# Mutating a minibinder against prefoldin subunit 1

The surface this binder covers on prefoldin subunit 1 from Neoptera runs along the target's N-terminal tail and two helices, where hydrophobic side chains lie among polar and charged ones. The 93-residue minibinder meets it mainly through its own second and third helices.

Target sequence: MAKPVDLELKKAFVELHQKMLETSEKIQIIDSQIDVLKRVMQHVDITQREISTFPPATKTYESVGRMFLLTNLSEVKNNLKIRESMLNTRTSELEKSKQHLEKNLKESEDNIREMVKQKKEQKAD

Starting binder sequence: MRRRLRRAFAAAARAAARGGGSESEEEAIVEAFLAYHLEILSGGPLTKDERRRSQELVELFLDVEDEDEFEEAEEEAMELIEEVRRRARRERR

Predicted structure:
């Protein structure tokens, strides 16, 4: 009795299985990175709300290593907006990467189904 | 979930018993293989040992030629899936 799956198709299934395992691991890493970014964004949001209650002339200090540097409140607010924009951009890039991985995996599944269909047509005399 | 996988393996086993190269046999094997992937990864990524065991199981499954061998492969797949799900449930708590 011949094997149900020929060698070419077997290699495709083995490669798809390996790809699915690797993709699952990559998605977990991406999800972990997104979770970290969301926590940082929550901290930025809290800080923005807290400094919004300060009088405009408030003197503020930023920690730079072991030193504190005087920084005006307007500059702190601006730096927080820039940081928020960068965090949102990075999160969006990670979500796009995840969607790309899922799409590529789906295409690999469809390719195997097409390969089976083509082999079926070759065998049908 | 488990019923879908068993139905897919049962269809593949019946197709293999009828002989290689038939239209329904190859389709049944593809669907059983894809159903297995959905089940084994349903709890998230596998550990390094689980990946190795899953790869070995897949290669064994693709080499089986009769209904008894498919049934043995199905049992091994169900055992691995259950082990993975027990580990995943422990880690979620």
């Amino acid at each position: 009795m011949a094997k149900p799956v020929d060698l070419e198709l077997k290699k495709a299934f083995v490669e798809l299985h390996q790809k699915m395992l690797e993709t699952s691991e990559k998605i977990q890493i991406i999800d972990s990175q997104i979770d970290v970014l969301k926590r940082v964004m929550q901290h930025v949001d809290i800080t923005q709300r807290e400094i919004s209650t300060f009088p405009p002339a408030t003197k503020t200090y930023e920690s730079v290593g072991r030193m504190f540097l005087l920084t005006n409140l307007s500059e702190v607010k601006n730096n927080l907006k820039i940081r928020e924009s960068m965090l949102n951009t990075r999160t969006s890039e990670l979500e796009k990467s995840k969607q790309h991985l899922e799409k590529n995996l789906k295409e690999s599944e469809d390719n195997i189904r097409e390969m089976v269909k083509q082999k079926k047509e070759q065998k049908a005399d | 979930m488990r019923r879908r996988l068993r139905r897919a393996f049962a269809a593949a086993a019946r197709a293999a018993a009828r002989g290689g190269g038939s239209e329904s046999e190859e389709e049944a094997i593809v669907e059983a293989f894809l159903a297995y992937h959905l089940e084994i990864l349903s709890g998230g990524p596998l550990t390094k040992d689980e990946r190795r065991r899953s790869q070995e199981l897949v290669e064994l499954f693709l080499d089986v030629e009769d209904e008894d061998e498919f049934e043995e492969a199905e049992e091994e797949a169900m055992e691995l899936i259950e082990e993975v799900r027990r580990r995943a449930r422990r880690e979620r708590r």

All structures and changes in binding here come from prediction, not measurement. Each variant is built on the best design so far, called the working design, and compared with it. Mutations are always in the binder, and target residues are labelled as such.

## L38R

Carrying L38R, the binder is predicted to attach more firmly, and this variant becomes the working design. Neither leucine nor arginine at this helix 2 position keeps a steady contact with the target, so the contacts leave the gain unexplained.

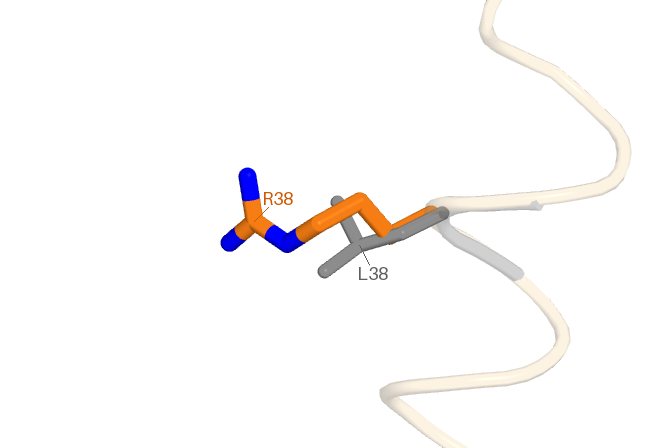
L38R, with the old side chain gray and the new one orange; target residues, blue in other close-ups, are too distant to appear. Each close-up shows one of several predicted models, with close polar atoms joined by dashes; only those that persist from model to model count as bonds in the text.

## E26V, R51Y and E65A

With E26V, R51Y and E65A, the predicted hold loosens greatly, and no reliable bound arrangement emerges. In the working design, E26 forms a salt bridge with target K119 and R51 with target E25, while loop residue E65 only grazes the tail. Removing these charge pairs may be the cause.

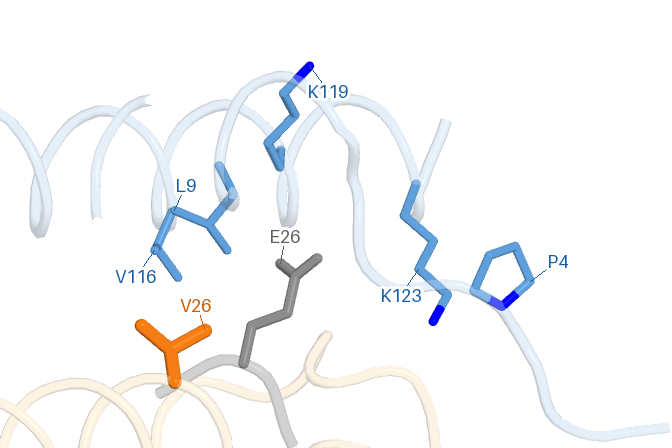
E26V beside target P4, L9, V116, K119 and K123.

## E23A, E25V and L62F

There is reason to expect that E23A, E25V and L62F together make binding neither much stronger nor much weaker, so they are not kept. A23 still rests against target K120, V25 settles against target P4, and F62 in helix 3 meets target V5, K10 and F13 as leucine did. The new side chains mostly preserve existing contacts.

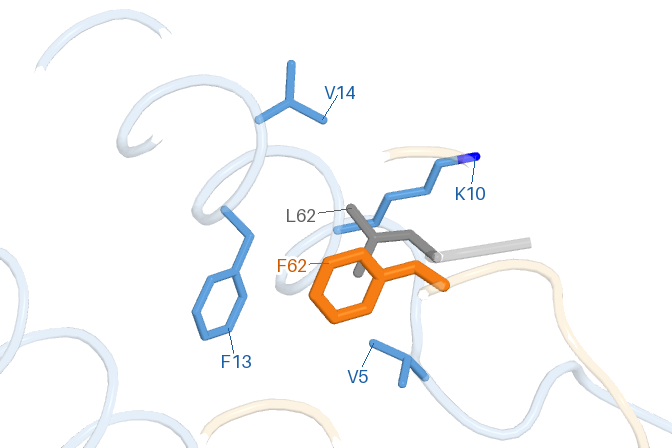
L62F among target V5, K10, F13 and V14.

## V30A, V58I and L62F

Carrying V30A, V58I and L62F, the binder is expected to attach less firmly. I58 adds contact with target V14, but F62 loses target V5, and A30 keeps target F13 without reaching I112. Valine at 30 spans both target helices, and alanine may be too short for that job.

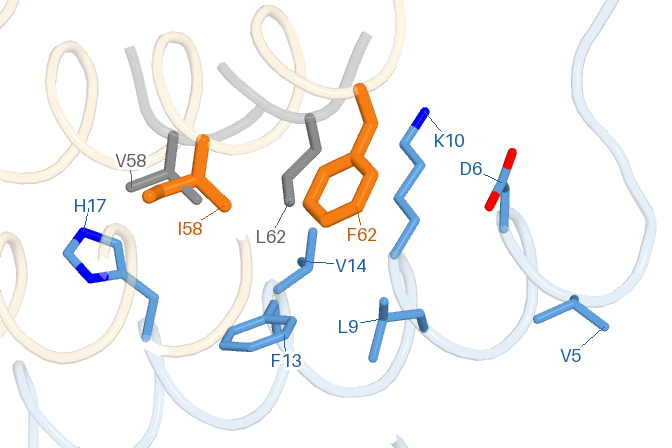
L62F and V58I near target V5, K10, F13, V14 and H17.

## H37I, E65Q and D66T

With H37I, E65Q and D66T, the modelled hold tightens, and all three join the working design. In helix 2, I37 gives up histidine's hydrogen bond to target H17 but still lies against target H17 and M20. A nonpolar side chain may suit the methionine better. The loop mutations make little or no contact, though their removal of negative charge could also contribute.

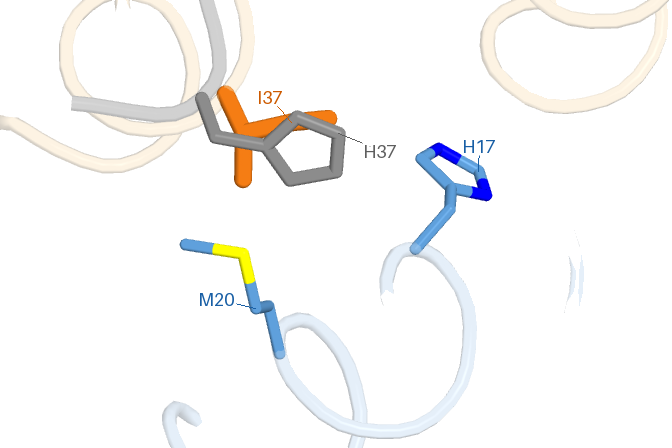
H37I facing target H17 and M20.

## R51Q and Q55H

There is reason to expect that R51Q and Q55H, both in helix 3, make binding stronger, and they are carried forward. Q51 stays against target L21 and replaces the salt bridge to target E25 with a hydrogen bond. H55 retains glutamine's hydrogen bond to target Q18, adds one to target H17 and reaches target L21. A histidine ring offers both polar atoms and a flat surface, but either mutation could account for the gain.

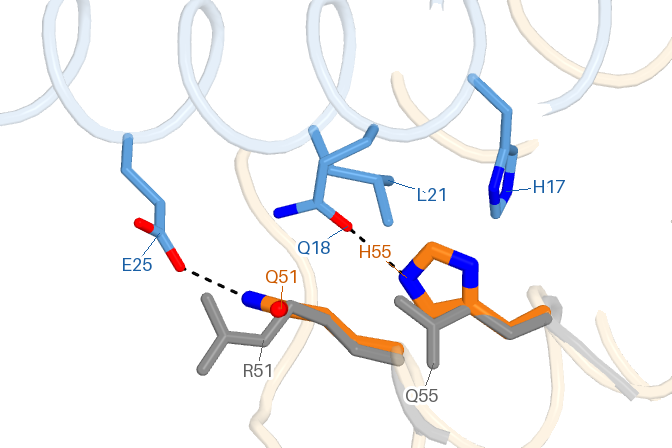
Q55H and R51Q along target H17, Q18, L21 and E25.

## E31D and F33I

Carrying E31D and F33I in helix 2, the binder is predicted to attach far less firmly. D31 keeps the salt bridge to target R113, while I33 keeps target F13 and loses H17. This modest change hardly explains so large a drop. Aspartate and β-branched side chains, which fork close to the backbone, may fit this stretch of helix poorly.

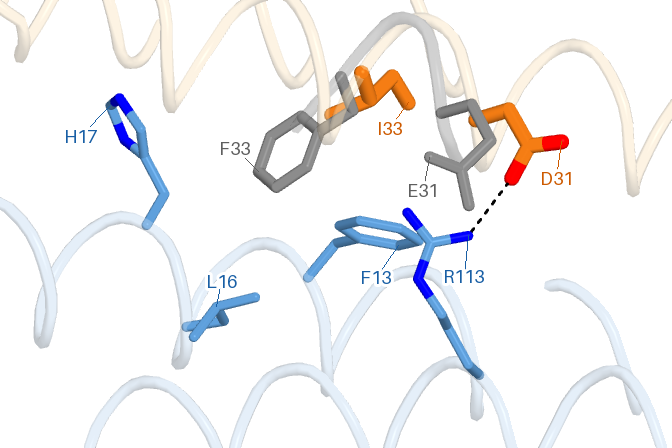
F33I and E31D with target F13, L16, H17 and R113.

## E26L and L41H

With E26L and L41H, the computed hold loosens. L26 removes a negative charge near target D6 and gains target V5, both seemingly helpful. However, H41 loses target S24 and sets a polar ring against target M20 and L21, while V30 loses target I112. Those costs may outweigh any relief of repulsion.

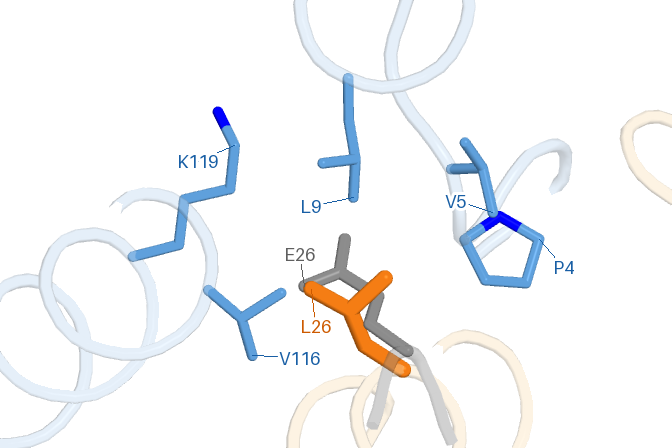
E26L amid target P4, V5, L9, V116 and K119.

## F33L and I37Y

F33L and I37Y can be expected to make binding weaker. L33 touches target F13 but no longer H17. Y37 extends to target F13 and L16 and hydrogen-bonds to target H17, yet L41 loses target L21 and S24, and S54 loses its own bond to target H17. The bulky tyrosine may gain contacts at its neighbours' expense.

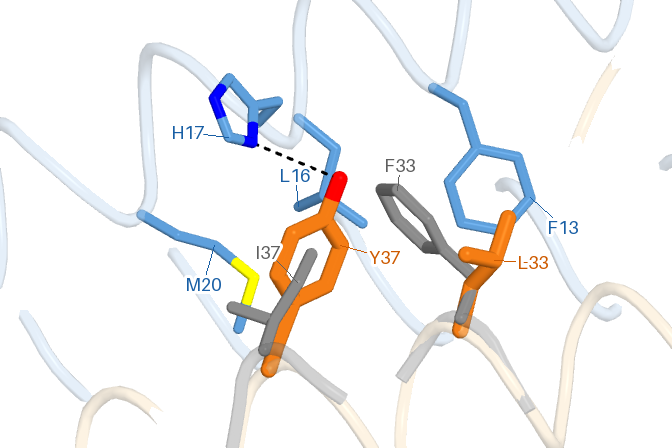
I37Y and F33L against target F13, L16, H17 and M20.

## E26D and F33V

Carrying E26D and F33V, the binder is expected to attach much less firmly. Glutamate at 26 lies against target L9 and V116, whereas aspartate only skims target V116 and K123. V33 retains just target F13, and both L41 and P45 lose target S24. Shortening both side chains to residues less suited to a helix may unsettle helix 2.

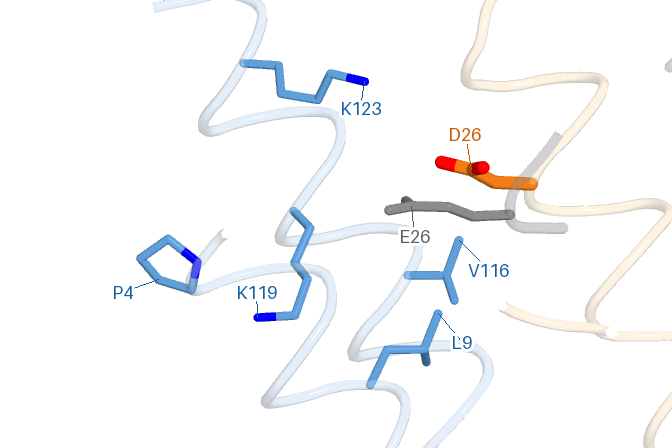
E26D near target P4, L9, V116, K119 and K123.

## V58Y and V64N

With V58Y and V64N, the predicted hold loosens. Y58 keeps valine's contact with target H17, leans on target F13 and hydrogen-bonds to its backbone. In the loop, N64 brushes target P4, where valine had no steady partner. These added contacts do not explain the loss.

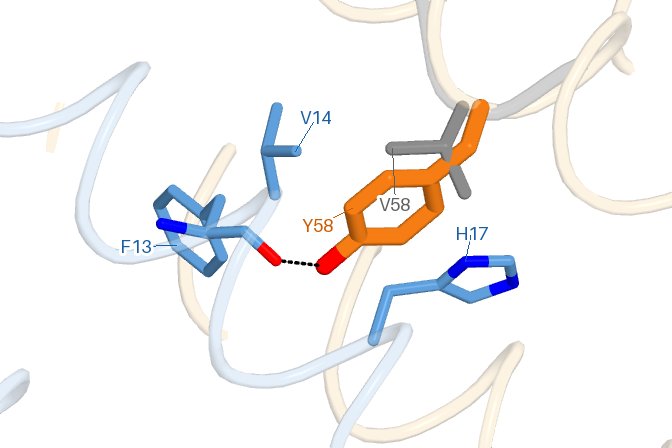
V58Y beside target F13, V14 and H17.

## G21W and V58Q

There is reason to expect that G21W and V58Q make binding weaker. Q58 adds hydrogen bonds to target H17 and the backbone of target F13, while loop residue W21 loses glycine's backbone bond to target K123. Polar groups must shed water to enter an interface, and at 58 the new bonds may not repay that cost.

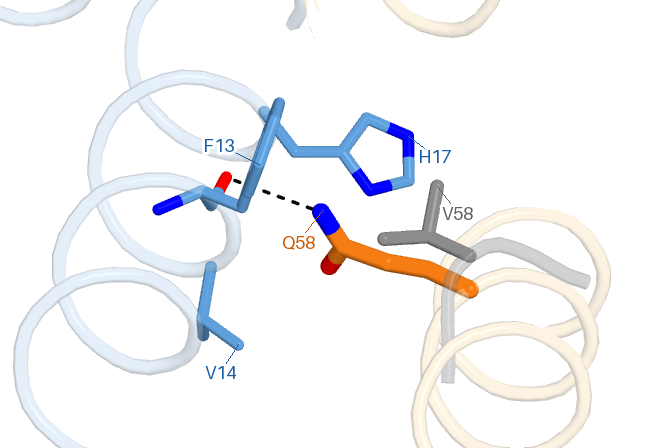
V58Q beside target F13, V14 and H17.

## F33L and I40Q

Carrying F33L and I40Q, the binder is predicted to attach more firmly, and both enter the working design. L33 again keeps target F13 and loses H17, and position 40 has no lasting contact before or after. Elsewhere, L34 gains target F13 and M20, and E26 hydrogen-bonds to the backbone of target D6.

Leucine, which favors helices, may seat helix 2 better than isoleucine or valine, although I40Q could share the credit. The earlier loss with F33L now points toward I37Y.

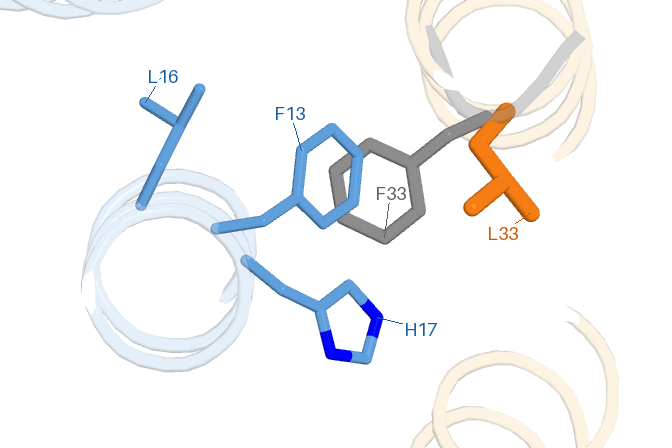
F33L next to target F13, L16 and H17.

## V30A, H55A and L62F

With V30A, H55A and L62F, the modelled hold loosens sharply. A30 still touches target F13, but A55 gives up the hydrogen bonds to target H17 and Q18. F62 gains target L9 while losing a backbone hydrogen bond with target V5, and E26 lets go of target D6 and L9. This variant alone cannot show which loss matters most.

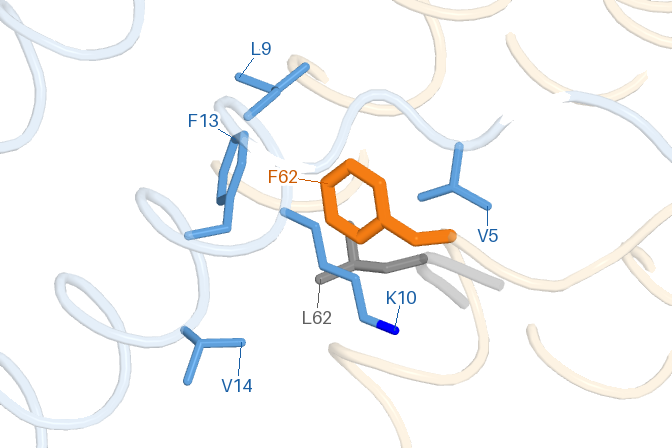
L62F among target V5, L9, K10, F13 and V14.

## S22R, H55A and L62F

S22R, H55A and L62F can be expected to leave binding about as strong, and are not kept. Loop position 22 trades a glancing contact with target K123 for one with target K3. A55 and F62 lose the same hydrogen bonds as in the previous variant, which suggests that V30A drove that large drop, at least in that combination.

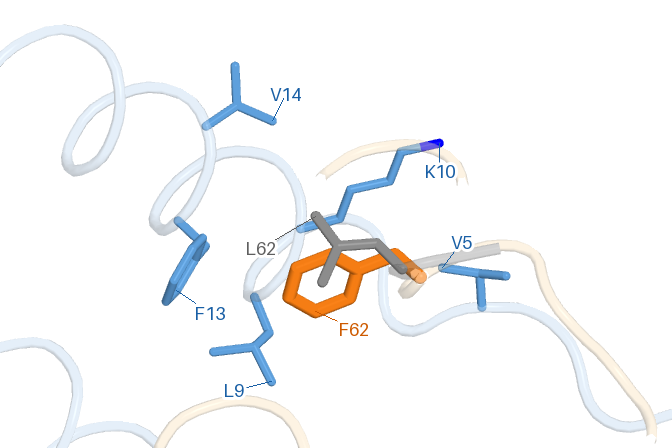
L62F with target V5, L9, K10, F13 and V14.

## E27K, E31K and I37A

Carrying E27K, E31K and I37A, the binder is predicted to attach far less firmly and cannot be placed reliably on the target. Before mutation, E27 rests on target V116, E31 pairs with target R113, and I37 covers target F13, H17 and M20. The lysines probably meet repulsion from the basic stretch around target R113, while alanine removes central hydrophobic surface.

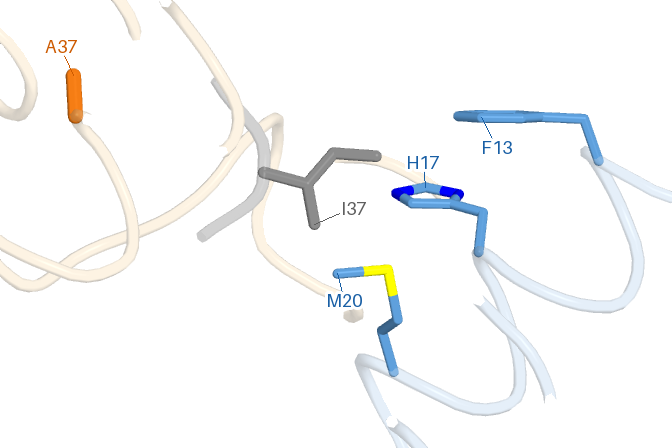
I37A, laid onto the working design's pose, with target F13, H17 and M20.

## V58I and L62F

With V58I and L62F, the computed hold is essentially unchanged, and the working design stays. I58 meets target F13 and H17 just as valine does, and F62 exchanges target V5 for L9. Their tolerance here again implicates V30A, which accompanied this pair on an earlier working design.

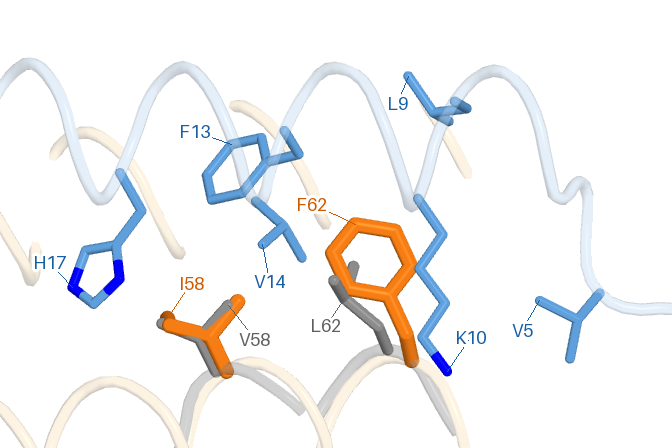
L62F and V58I near target V5, L9, K10, F13 and H17.

## E25V and H55A

There is reason to expect that E25V and H55A make little difference to binding, and neither is adopted. V25 lies against target P4, where glutamate only grazed target A2, and A55 again loses histidine's hydrogen bonds. Either those bonds contribute little, or new contacts with the tail, including those from I29, compensate.

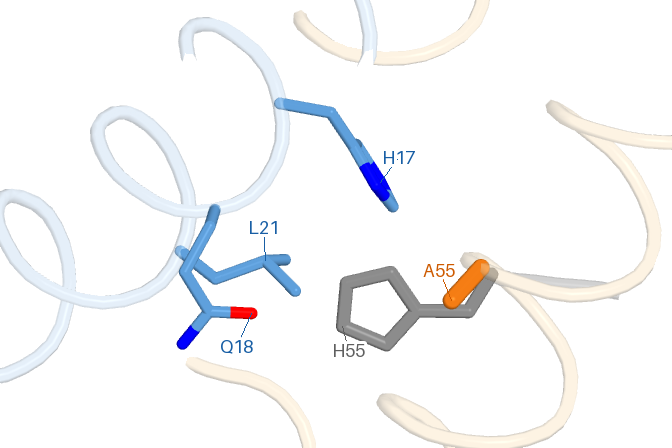
H55A opposite target H17, Q18 and L21.

## The final design and what the target wants

The best design carries F33L, H37I, L38R, I40Q, R51Q, Q55H, E65Q and D66T. It is predicted to bind far better than the starting design, with a confidently modelled interface.

Final binder sequence: MRRRLRRAFAAAARAAARGGGSESEEEAIVEALLAYIREQLSGGPLTKDEQRRSHELVELFLDVQTEDEFEEAEEEAMELIEEVRRRARRERR

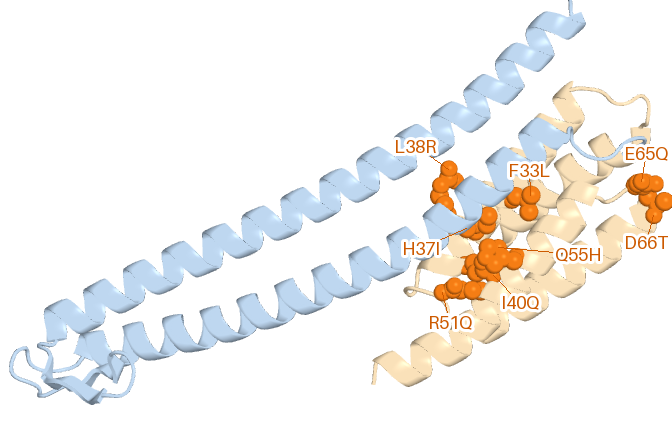
The final complex, with the target pale blue, the binder pale orange and side chains that differ from the start as orange spheres.

The predictions favor medium-sized aliphatic side chains along target F13, H17, M20 and L21, supplied by binder V30, L33, L34, I37, L41, V58 and L62. Isoleucine at 58 and phenylalanine at 62 appear tolerated, without evident benefit.

Around this strip they favor complementary polar groups. Binder E31 pairs with target R113, binder E59 and D63 with target K10, and, in the final model, binder R38 with target E109. Glutamate at 26 reaches the target's tail, while binder Q51, S54 and H55 provide hydrogen bonds, though H55 seems replaceable.

The predictions argue against alanine at 30 or 37, β-branched residues at 33, tyrosine at 37, histidine at 41, large polar residues at 58, shorter side chains at 26, and positive charge at 27 and 31. Each of these was tested alongside other mutations, so each warning remains an inference.